Antibody substitutions against a hemerythrin family protein

The site on this hemerythrin family protein from Sulfuritalea sp. posed a problem of mixed chemistry. Leucines and prolines lay among acidic side chains and exposed loop backbone, so an antibody Fv had to cover nonpolar surface while accommodating polar groups. All structures were computed, and each effect on binding was judged from a modelled interface rather than measured.

Target sequence: MNHDLLLGLPEIDSEHRALFAQLDRLIGKPQSHSVAEPFSEILSQLGRQIDAHFVSEESLLKACDMPPEELAEHMSAHEEILEQYTRLNLDLMAGKAIGQQSILKMVRGWIVDHVHQYDSRIRQYVSLSEEQ

Starting Fv: VH: DVQLQESGPSLVKPSQTLSLTCSVTGDSVAEGMWSWIRKFPGNRLEYMGYVFYKGYKYYNPSLKSRISITRDTSKNQYYLDLNSVTTEDTATYYCANNKFDYWGQGTLVTVSA VL: DIVLTQSPATLSVTPGNSVSLSCRASQSVSNMLHWYQQKSHESPRLLIKYASMLESGIPSRFSGSGSGTDFTLSINSVETEDFGMYFCQQRYYGKVTFGGGTKLEIK

Backbone model:
């Protein structure tokens, strides 16, 4: 995980790290034809992980002192990614010829862009004690 | 409606641990950030810190390792422990939700020999 | 640490007149500045959040303005129930500090 994606929020950083590690693992490992799980199941599992992360992140957003307009904008950005994810699955079911690696890189890009644009602003609303 | 109520001793001797309880109704301690604030004689307010689920917490550096804020979700309560108190810790102690739109009534704690 | 300096320390006013209370931050807090009222023997009561957003249930004679370092709480036509202490509070980068307060009292 790139250091420029770290927010200084241990629980959120850990969740981002786990998500990017999964994406990087899938991208760096060309699909084998022998015992590979169907790509539709891989996307389903990844989608649930993304959704679970957004739910966890939104719990923090609602608890911190984020201005209401910014909170609504951030949550709307989560919904946009989930909608894009759904449309991607529908395109694959309709037989669009999109490579598995291209899909995984596209999804990774959506998450990277979201972290830079929205998650980077969370830290200013949350104080954390350092270990002492 | 959310309601918070502080409870605990009104008198604590120097060097002892001040322990207070905040009882919450109308909301869940298991979800959200829950704070302690104190007001010194002379009307100076000091934010002490919060506790939040998933391991997030914050303690005011001025209190360093003397402070601990914990919670018990089964009782819907959260707690303040302040170690090694001195007379300078005499204050009215408040519990509040993180947005500070709900406060307890406050409890005066006097630290005196 | 961000220091909030409130002025004046005491403000005497005749009911019906309007007043403004000042809160100055030692560095920018953007709009992360909130205002509270505390009457004798009561808990603080949130009046204004995010510099200018009136809290539900607070009379419209209260208003807030400012951003960055200079903030003002205005009370149009002060009523007798408005006397008490007023505090500003900031939470920039999640670090909470309070101002020293302004006492609003009857002239």
């Amino acid at each position: 995980m790139n250091h420029d994606l770290l927010l200084g929020l241990p629980e959120i950083d850990s969740e981002h790290r786990a998500l990017f590690a999964q994406l990087d693992r899938l991208i760096g490992k060309p699909q084998s034809h022998s015992v590979a799980e169907p790509f539709s199941e891989i996307l389903s599992q990844l989608g649930r992980q993304i959704d679970a992360h957004f739910v966890s992140e939104e719990s923090l957003l609602k608890a911190c002192d984020m201005p209401p307009e910014e909170l609504a904008e951030h949550m709307s950005a989560h919904e946009e990614i989930l909608e894009q994810y759904t449309r991607l699955n529908l395109d694959l079911m309709a037989g669009k010829a999109i490579g598995q690696q291209s899909i995984l890189k596209m999804v990774r890009g959506w998450i990277v862009d979201h972290v830079h644009q929205y998650d980077s602003r969370i830290r200013q609303y949350v104080s954390l004690s350092e270990e002492q | 409606d959310v309601q918070l109520q502080e409870s605990g001793p009104s008198l604590v001797k120097p060097s002892q641990t001040l322990s207070l309880t905040c009882s919450v109704t109308g909301d869940s301690v298991a979800e959200g950030m829950w704070s302690w604030i104190r007001k010194f004689p002379g009307n100076r307010l000091e934010y002490m810190g919060y506790v939040f689920y998933k391991g997030y917490k914050y303690y005011n550096p001025s209190l360093k390792s003397r402070i601990s804020i914990t919670r018990d979700t089964s009782k819907n309560q959260y707690y303040l422990d302040l170690n090694s108190v001195t007379t300078e810790d005499t204050a009215t102690y408040y519990c509040a939700n993180n947005k500070f739109d709900y406060w307890g009534q406050g409890t005066l704690v006097t630290v005196s020999a | 640490d961000i220091v909030l300096t409130q002025s004046p320390a005491t403000l005497s006013v005749t009911p019906g007149n309007s007043v403004s209370l000042s809160c100055r931050a030692s560095q920018s807090v953007s709009n992360m500045l909130h205002w509270y009222q505390q009457k004798s023997h009561e808990s603080p009561r949130l009046l204004i959040k995010y510099a200018s957003m009136l809290e539900s249930g607070i009379p419209s004679r209260f208003s807030g303005s400012g951003s960055g370092t200079d903030f003002t709480l205005s009370i149009n036509s002060v009523e007798t129930e408005d006397f008490g202490m007023y505090f500003c509070q900031q939470r920039y980068y999640g670090k909470v500090t309070f101002g020293g307060g302004t006492k609003l009292e009857i002239k």

Numbering is sequential along each chain and follows no antibody scheme. Binder residues are labelled heavy or light.

In the starting model, heavy CDR-H2 lay across target Glu11, Leu60 and the loop around Ser127. The light chain surrounded target Asp65 and made backbone hydrogen bonds to Gln124. This design was the first lead.

In trial 1, the binder was altered by heavy Y56F, and its predicted grip on the target loosened. Heavy Tyr56 had rested against target Glu11, Leu60 and Leu128 and hydrogen-bonded to the Ile12 backbone. Phenylalanine lacks the hydroxyl for that bond, a plausible cost, although the variant could not be placed reliably.

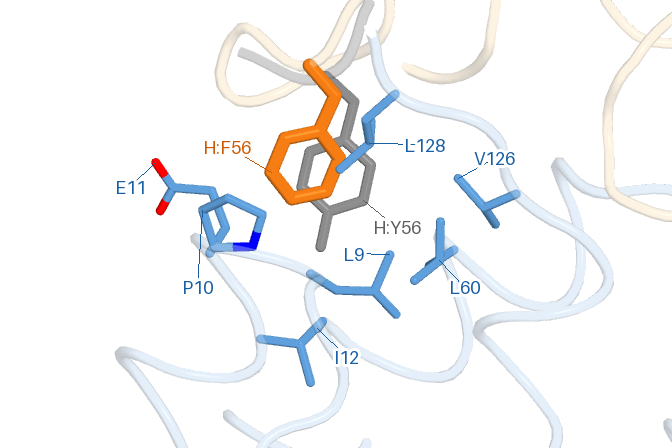
Heavy Y56F near target Glu11, Ile12 and Leu60, with the old side chain gray, the new one orange and target residues blue. Throughout, dashed lines are the polar contacts of just the one model drawn; the text goes by what most predictions agree on, which may be fewer bonds.

Upon heavy Y53I + Y56W in trial 2, the complex was predicted to form more readily. Heavy Ile53 gave up the tyrosine's hydrogen bond to target Ser59 and found no consistent partner. Heavy Trp56 lost the bond to target Ile12 but spread over Leu9, Pro10, Glu11, Ile12 and Leu60. The broader indole may have outweighed the lost hydrogen bonds, though neither substitution was tested alone. This design became the current lead.

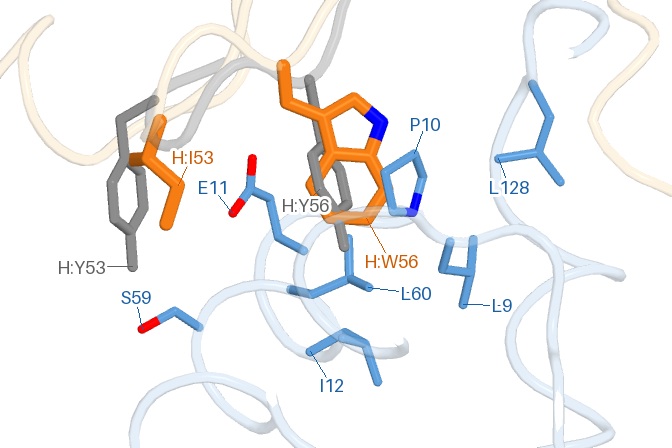
Heavy Y53I + Y56W with target Leu9 through Ile12, Ser59 and Leu60.

Trial 3 examined heavy M33R + K54F, which diminished predicted binding. Heavy Arg33 exchanged methionine's contact with target Ala63 for a hydrogen bond to the Tyr125 backbone. Heavy Phe54 stayed against target Glu11 but surrendered lysine's salt bridge to Glu15 and hydrogen bond to Ser56. Either exchange could have been responsible, and the pair was dropped.

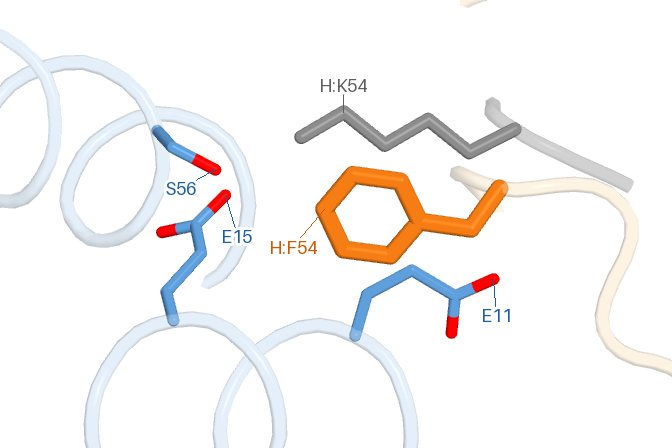
Heavy K54F beside target Glu11, Glu15 and Ser56.

Heavy M33R + W56Y altered the binder in trial 4, and its modelled grip loosened greatly. Heavy Met33 had touched target Ala63, and heavy Trp56 had covered the patch around target Leu9. No dependable arrangement emerged for their replacements, so the smaller ring and the added charge both remained suspects. Neither was kept.

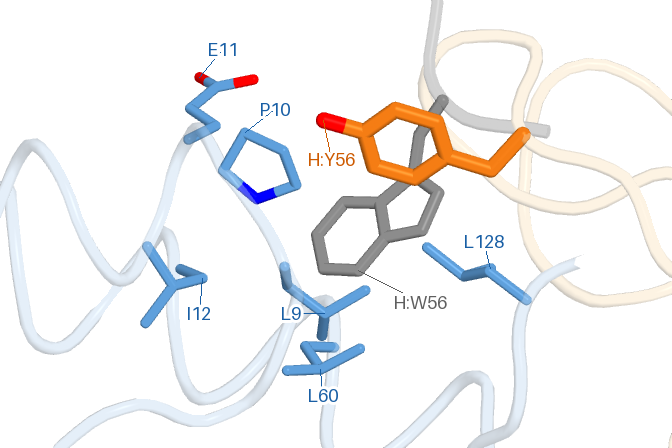
Heavy W56Y with target Leu9 through Ile12, Leu60 and Leu128.

With light R91H in trial 5, the complex was expected to form less readily. Light Arg91 had made a salt bridge with target Asp65, whereas the histidine lay against target Tyr125. Shorter and mostly uncharged, histidine probably could not replace that ion pair, and arginine was retained.

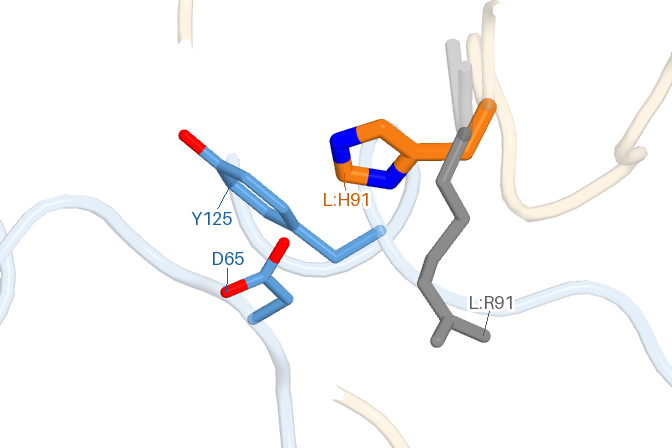
Light R91H with target Asp65 and Tyr125.

Trial 6 examined heavy F52M + K54F, and computed binding was enhanced. Heavy Phe52 had sat against target Leu60 and Ala63, which methionine only grazed. Heavy Phe54 again forfeited lysine's polar bonds, but now met target Ile12 as well as Glu11. Heavy Ile53 settled onto target Ser59 and Leu60, and heavy Trp56 gained a hydrogen bond to target Glu11. Since K54F had also appeared in a losing pair, its companion evidently mattered; flexible methionine may have helped the loop seat. Both substitutions entered the current lead.

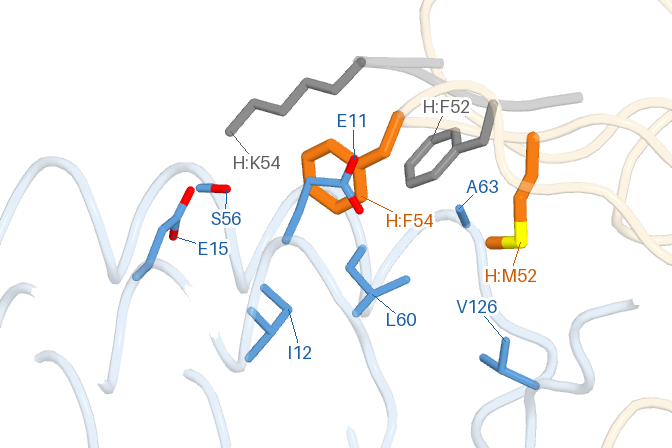
Heavy F52M + K54F among target Glu11, Ile12, Leu60, Ala63 and Val126.

In trial 7, the binder received heavy M52F + W56Y, and its predicted grip became much looser. Heavy Phe52 made fuller contact than methionine with target Leu60, Ala63 and Val126. Heavy Tyr56, however, lost tryptophan's contacts with target Leu60 and Val126, and bonded to the Glu11 backbone instead of its side chain. Both pairs that removed the tryptophan had now fared badly, suggesting that the indole mattered. The current lead stood.

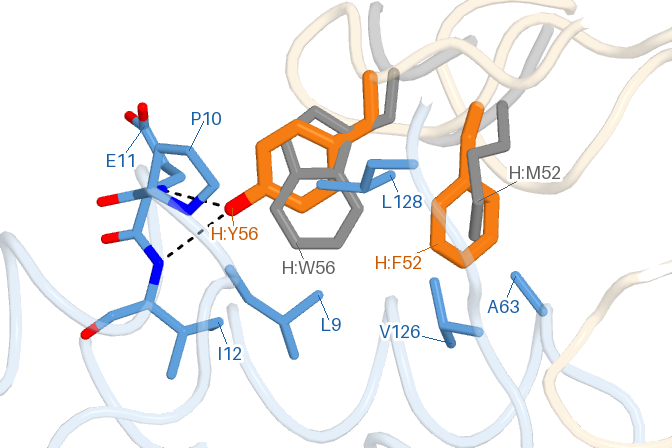
Heavy M52F + W56Y among target Leu9, Glu11, Ala63, Val126 and Leu128.

Upon heavy F54Q + light M53I in trial 8, the complex was predicted to form far less readily. Heavy Gln54 kept target Glu11 but lost Ile12, while light Ile53 failed to hold methionine's contact with target Pro68. The salt bridge from light Arg91 to target Asp65 also disappeared. With losses on both chains, the cost could not be assigned, and the pair was discarded.

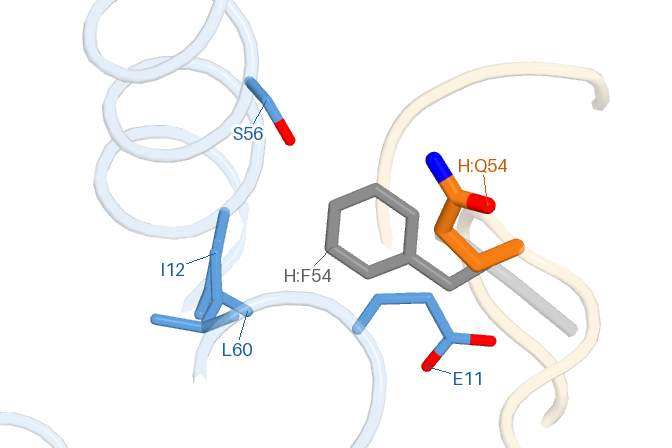
Heavy F54Q near target Glu11, Ile12, Ser56 and Leu60.

Trial 9 tested light Y50I + G94V, which sharply diminished computed binding. Light Tyr50 had lain along target Asp65 through Pro68, and light Gly94 had skimmed the target backbone and side chains around Gln124 through Ser127. The variant had no trustworthy placement. Isoleucine may have been a poor replacement for a flat ring, or valine may have strained a loop suited to glycine. Neither was carried forward.

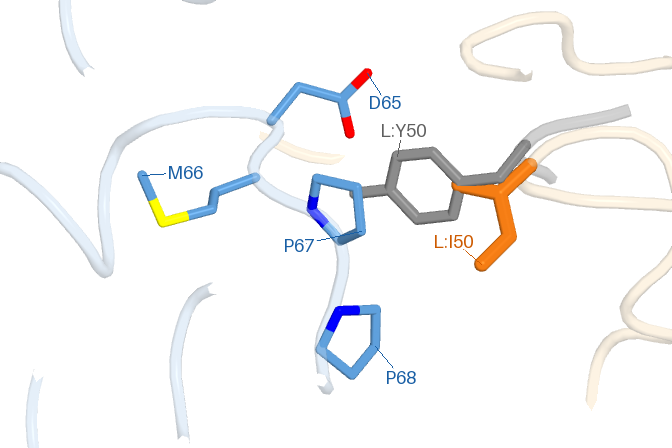
Light Y50I laid onto the earlier design's pose, beside target Asp65 through Pro68.

The binder was altered by heavy Y50G + light Y92N in trial 10, and its expected grip slackened greatly. Heavy Tyr50 had hydrogen-bonded to the target Ser127 backbone, while light Tyr92 had only brushed target Gln124. The new contacts could not be established. Removing two rings may have cost both that bond and support for the antibody's own loops, and both tyrosines stayed.

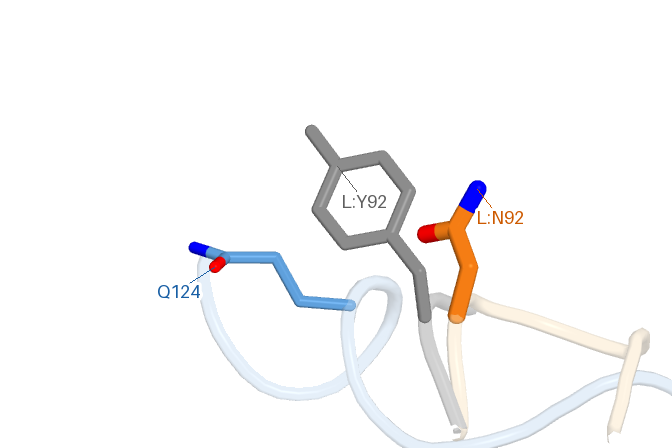
Light Y92N overlaid on the earlier design's pose, near target Gln124.

After light R91E + Y92R in trial 11, the modelled complex formed far less readily. Glutamate put a negative charge where light Arg91 had paired with target Asp65, and the new arginine replaced a tyrosine marginally touching target Gln124. Repulsion would agree with trial 5, but the second substitution and an uncertain pose left this an inference. The pair was rejected.

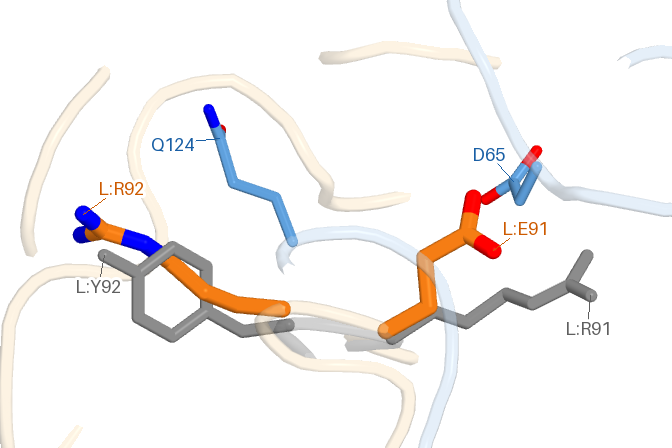
Light R91E + Y92R laid onto the earlier design's pose, with target Asp65 and Gln124.

Trial 12 examined light Y50F, and predicted binding was essentially unaffected. Light Phe50 preserved the packing along target Asp65 through Pro68 without tyrosine's hydrogen bonds to Asp65 and the Met66 backbone. The ring therefore seemed to matter more than the hydroxyl here. The current lead kept its tyrosine.

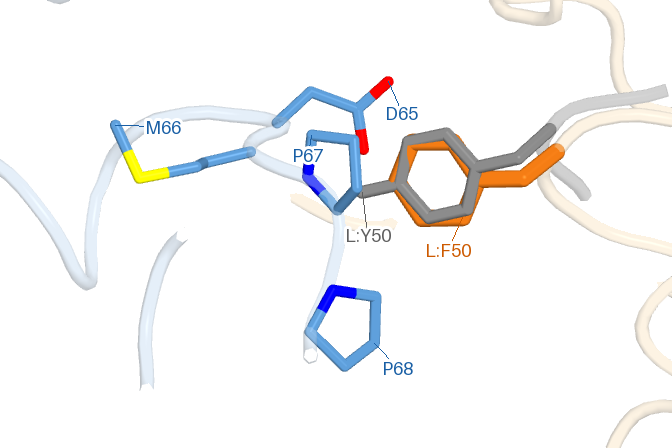
Light Y50F alongside target Asp65, Met66, Pro67 and Pro68.

Heavy I53M + light Y50D altered the binder in trial 13, greatly loosening its computed grip. Heavy Met53 touched target Ser59 and Leu60 just as isoleucine had. Light Asp50 retained only a glancing contact with target Pro68 and brought an acid near Asp65, making it the likelier cause. A new salt bridge from light Lys49 to target Asp65 did not rescue the pair, which was dropped.

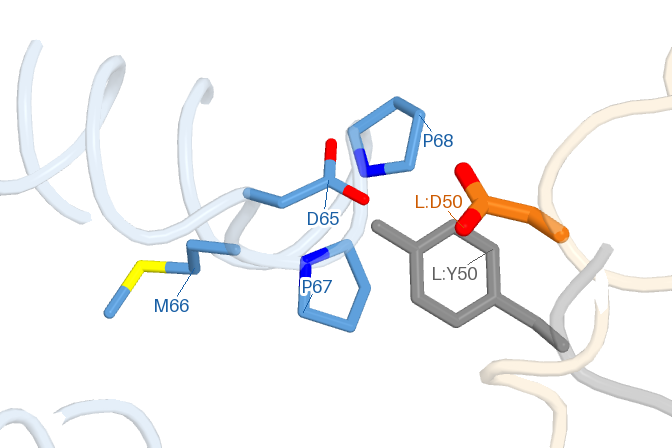
Light Y50D with the target stretch from Asp65 to Pro68.

Upon light M32K in trial 14, the complex was predicted to form more readily. Light Met32 had contacted target Asp65 and Tyr125, whereas lysine lay against Pro67. Light His34 and light Tyr50 both lost hydrogen bonds to target Asp65, so the contacts did not explain the gain. A positive charge near that acid may have helped, although no new salt bridge appeared. The substitution joined the current lead.

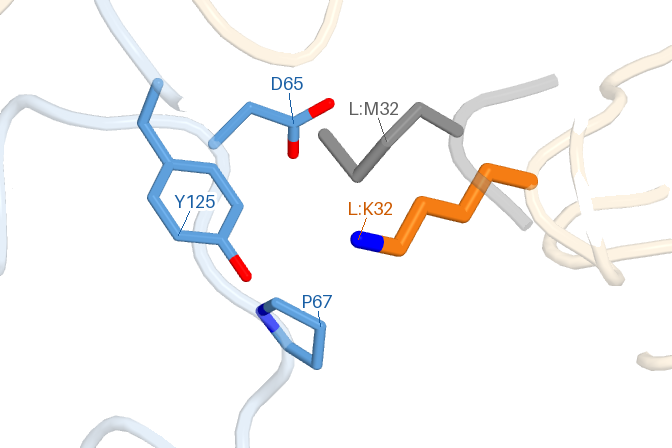
Light M32K with target Asp65, Pro67 and Tyr125.

Trial 15 examined heavy F54L + Y58F, and modelled binding was greatly diminished. Heavy Phe54 had covered target Glu11, Ile12 and Leu60, and heavy Tyr58 had leaned on target Ser127. Without a reliable pose, it remained unclear whether the lost ring or the lost hydroxyl mattered more. The pair was set aside.

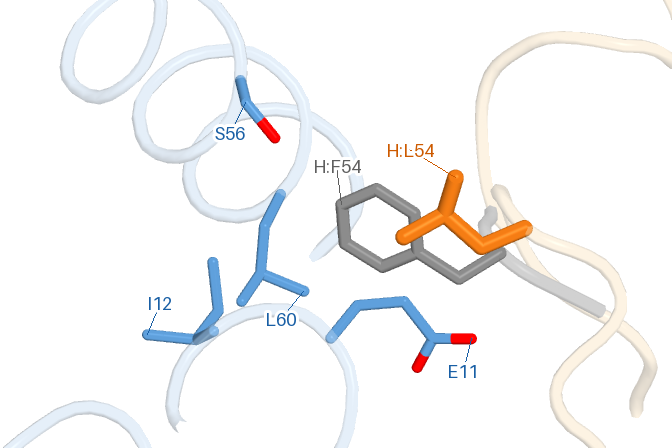
Heavy F54L overlaid on the earlier design's pose, near target Glu11, Ile12 and Leu60.

The best design overall came from trial 14 and carried heavy F52M + Y53I + K54F + Y56W with light M32K. Its predicted binding was far better than that of the starting Fv, and its interface was modelled with confidence.

Final Fv: VH: DVQLQESGPSLVKPSQTLSLTCSVTGDSVAEGMWSWIRKFPGNRLEYMGYVMIFGWKYYNPSLKSRISITRDTSKNQYYLDLNSVTTEDTATYYCANNKFDYWGQGTLVTVSA VL: DIVLTQSPATLSVTPGNSVSLSCRASQSVSNKLHWYQQKSHESPRLLIKYASMLESGIPSRFSGSGSGTDFTLSINSVETEDFGMYFCQQRYYGKVTFGGGTKLEIK

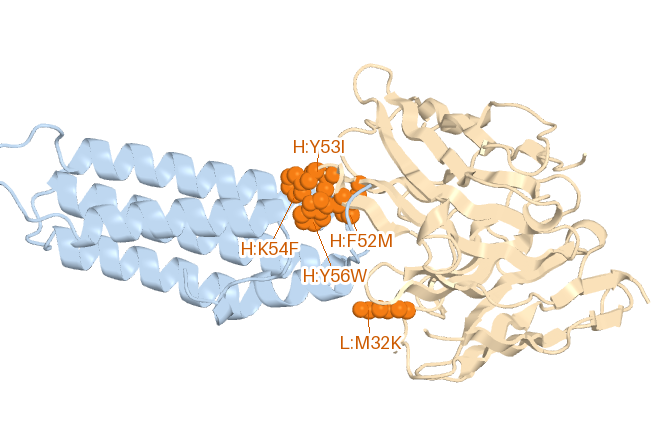
The whole final complex, with the target pale blue, the binder pale orange and side chains that differ from the start as orange spheres.

The predictions favored a largely nonpolar CDR-H2 over target Leu9 through Ile12 and Leu60, despite the nearby acids. The preferred combination had broad aromatics at heavy Trp56 and Phe54, with aliphatic side chains at heavy Met52 and Ile53, although these arrived in pairs and their separate contributions stayed unresolved. Along target Asp65 through Pro68, the models preferred light Arg91 for its salt bridge, lysine over methionine at light 32, and either tyrosine or phenylalanine at light 50. Hydrogen bonds from heavy Tyr50 and the backbones of heavy Lys57, heavy Tyr59 and light Tyr93 held target Gln124, Ser127 and Ser129.

The predictions argued against histidine at light 91 and smaller rings at heavy 56. On the weaker evidence of paired substitutions, they also disfavored acids near target Asp65, arginine at heavy 33, and removal of the ring at heavy 50, heavy 54 or light 50.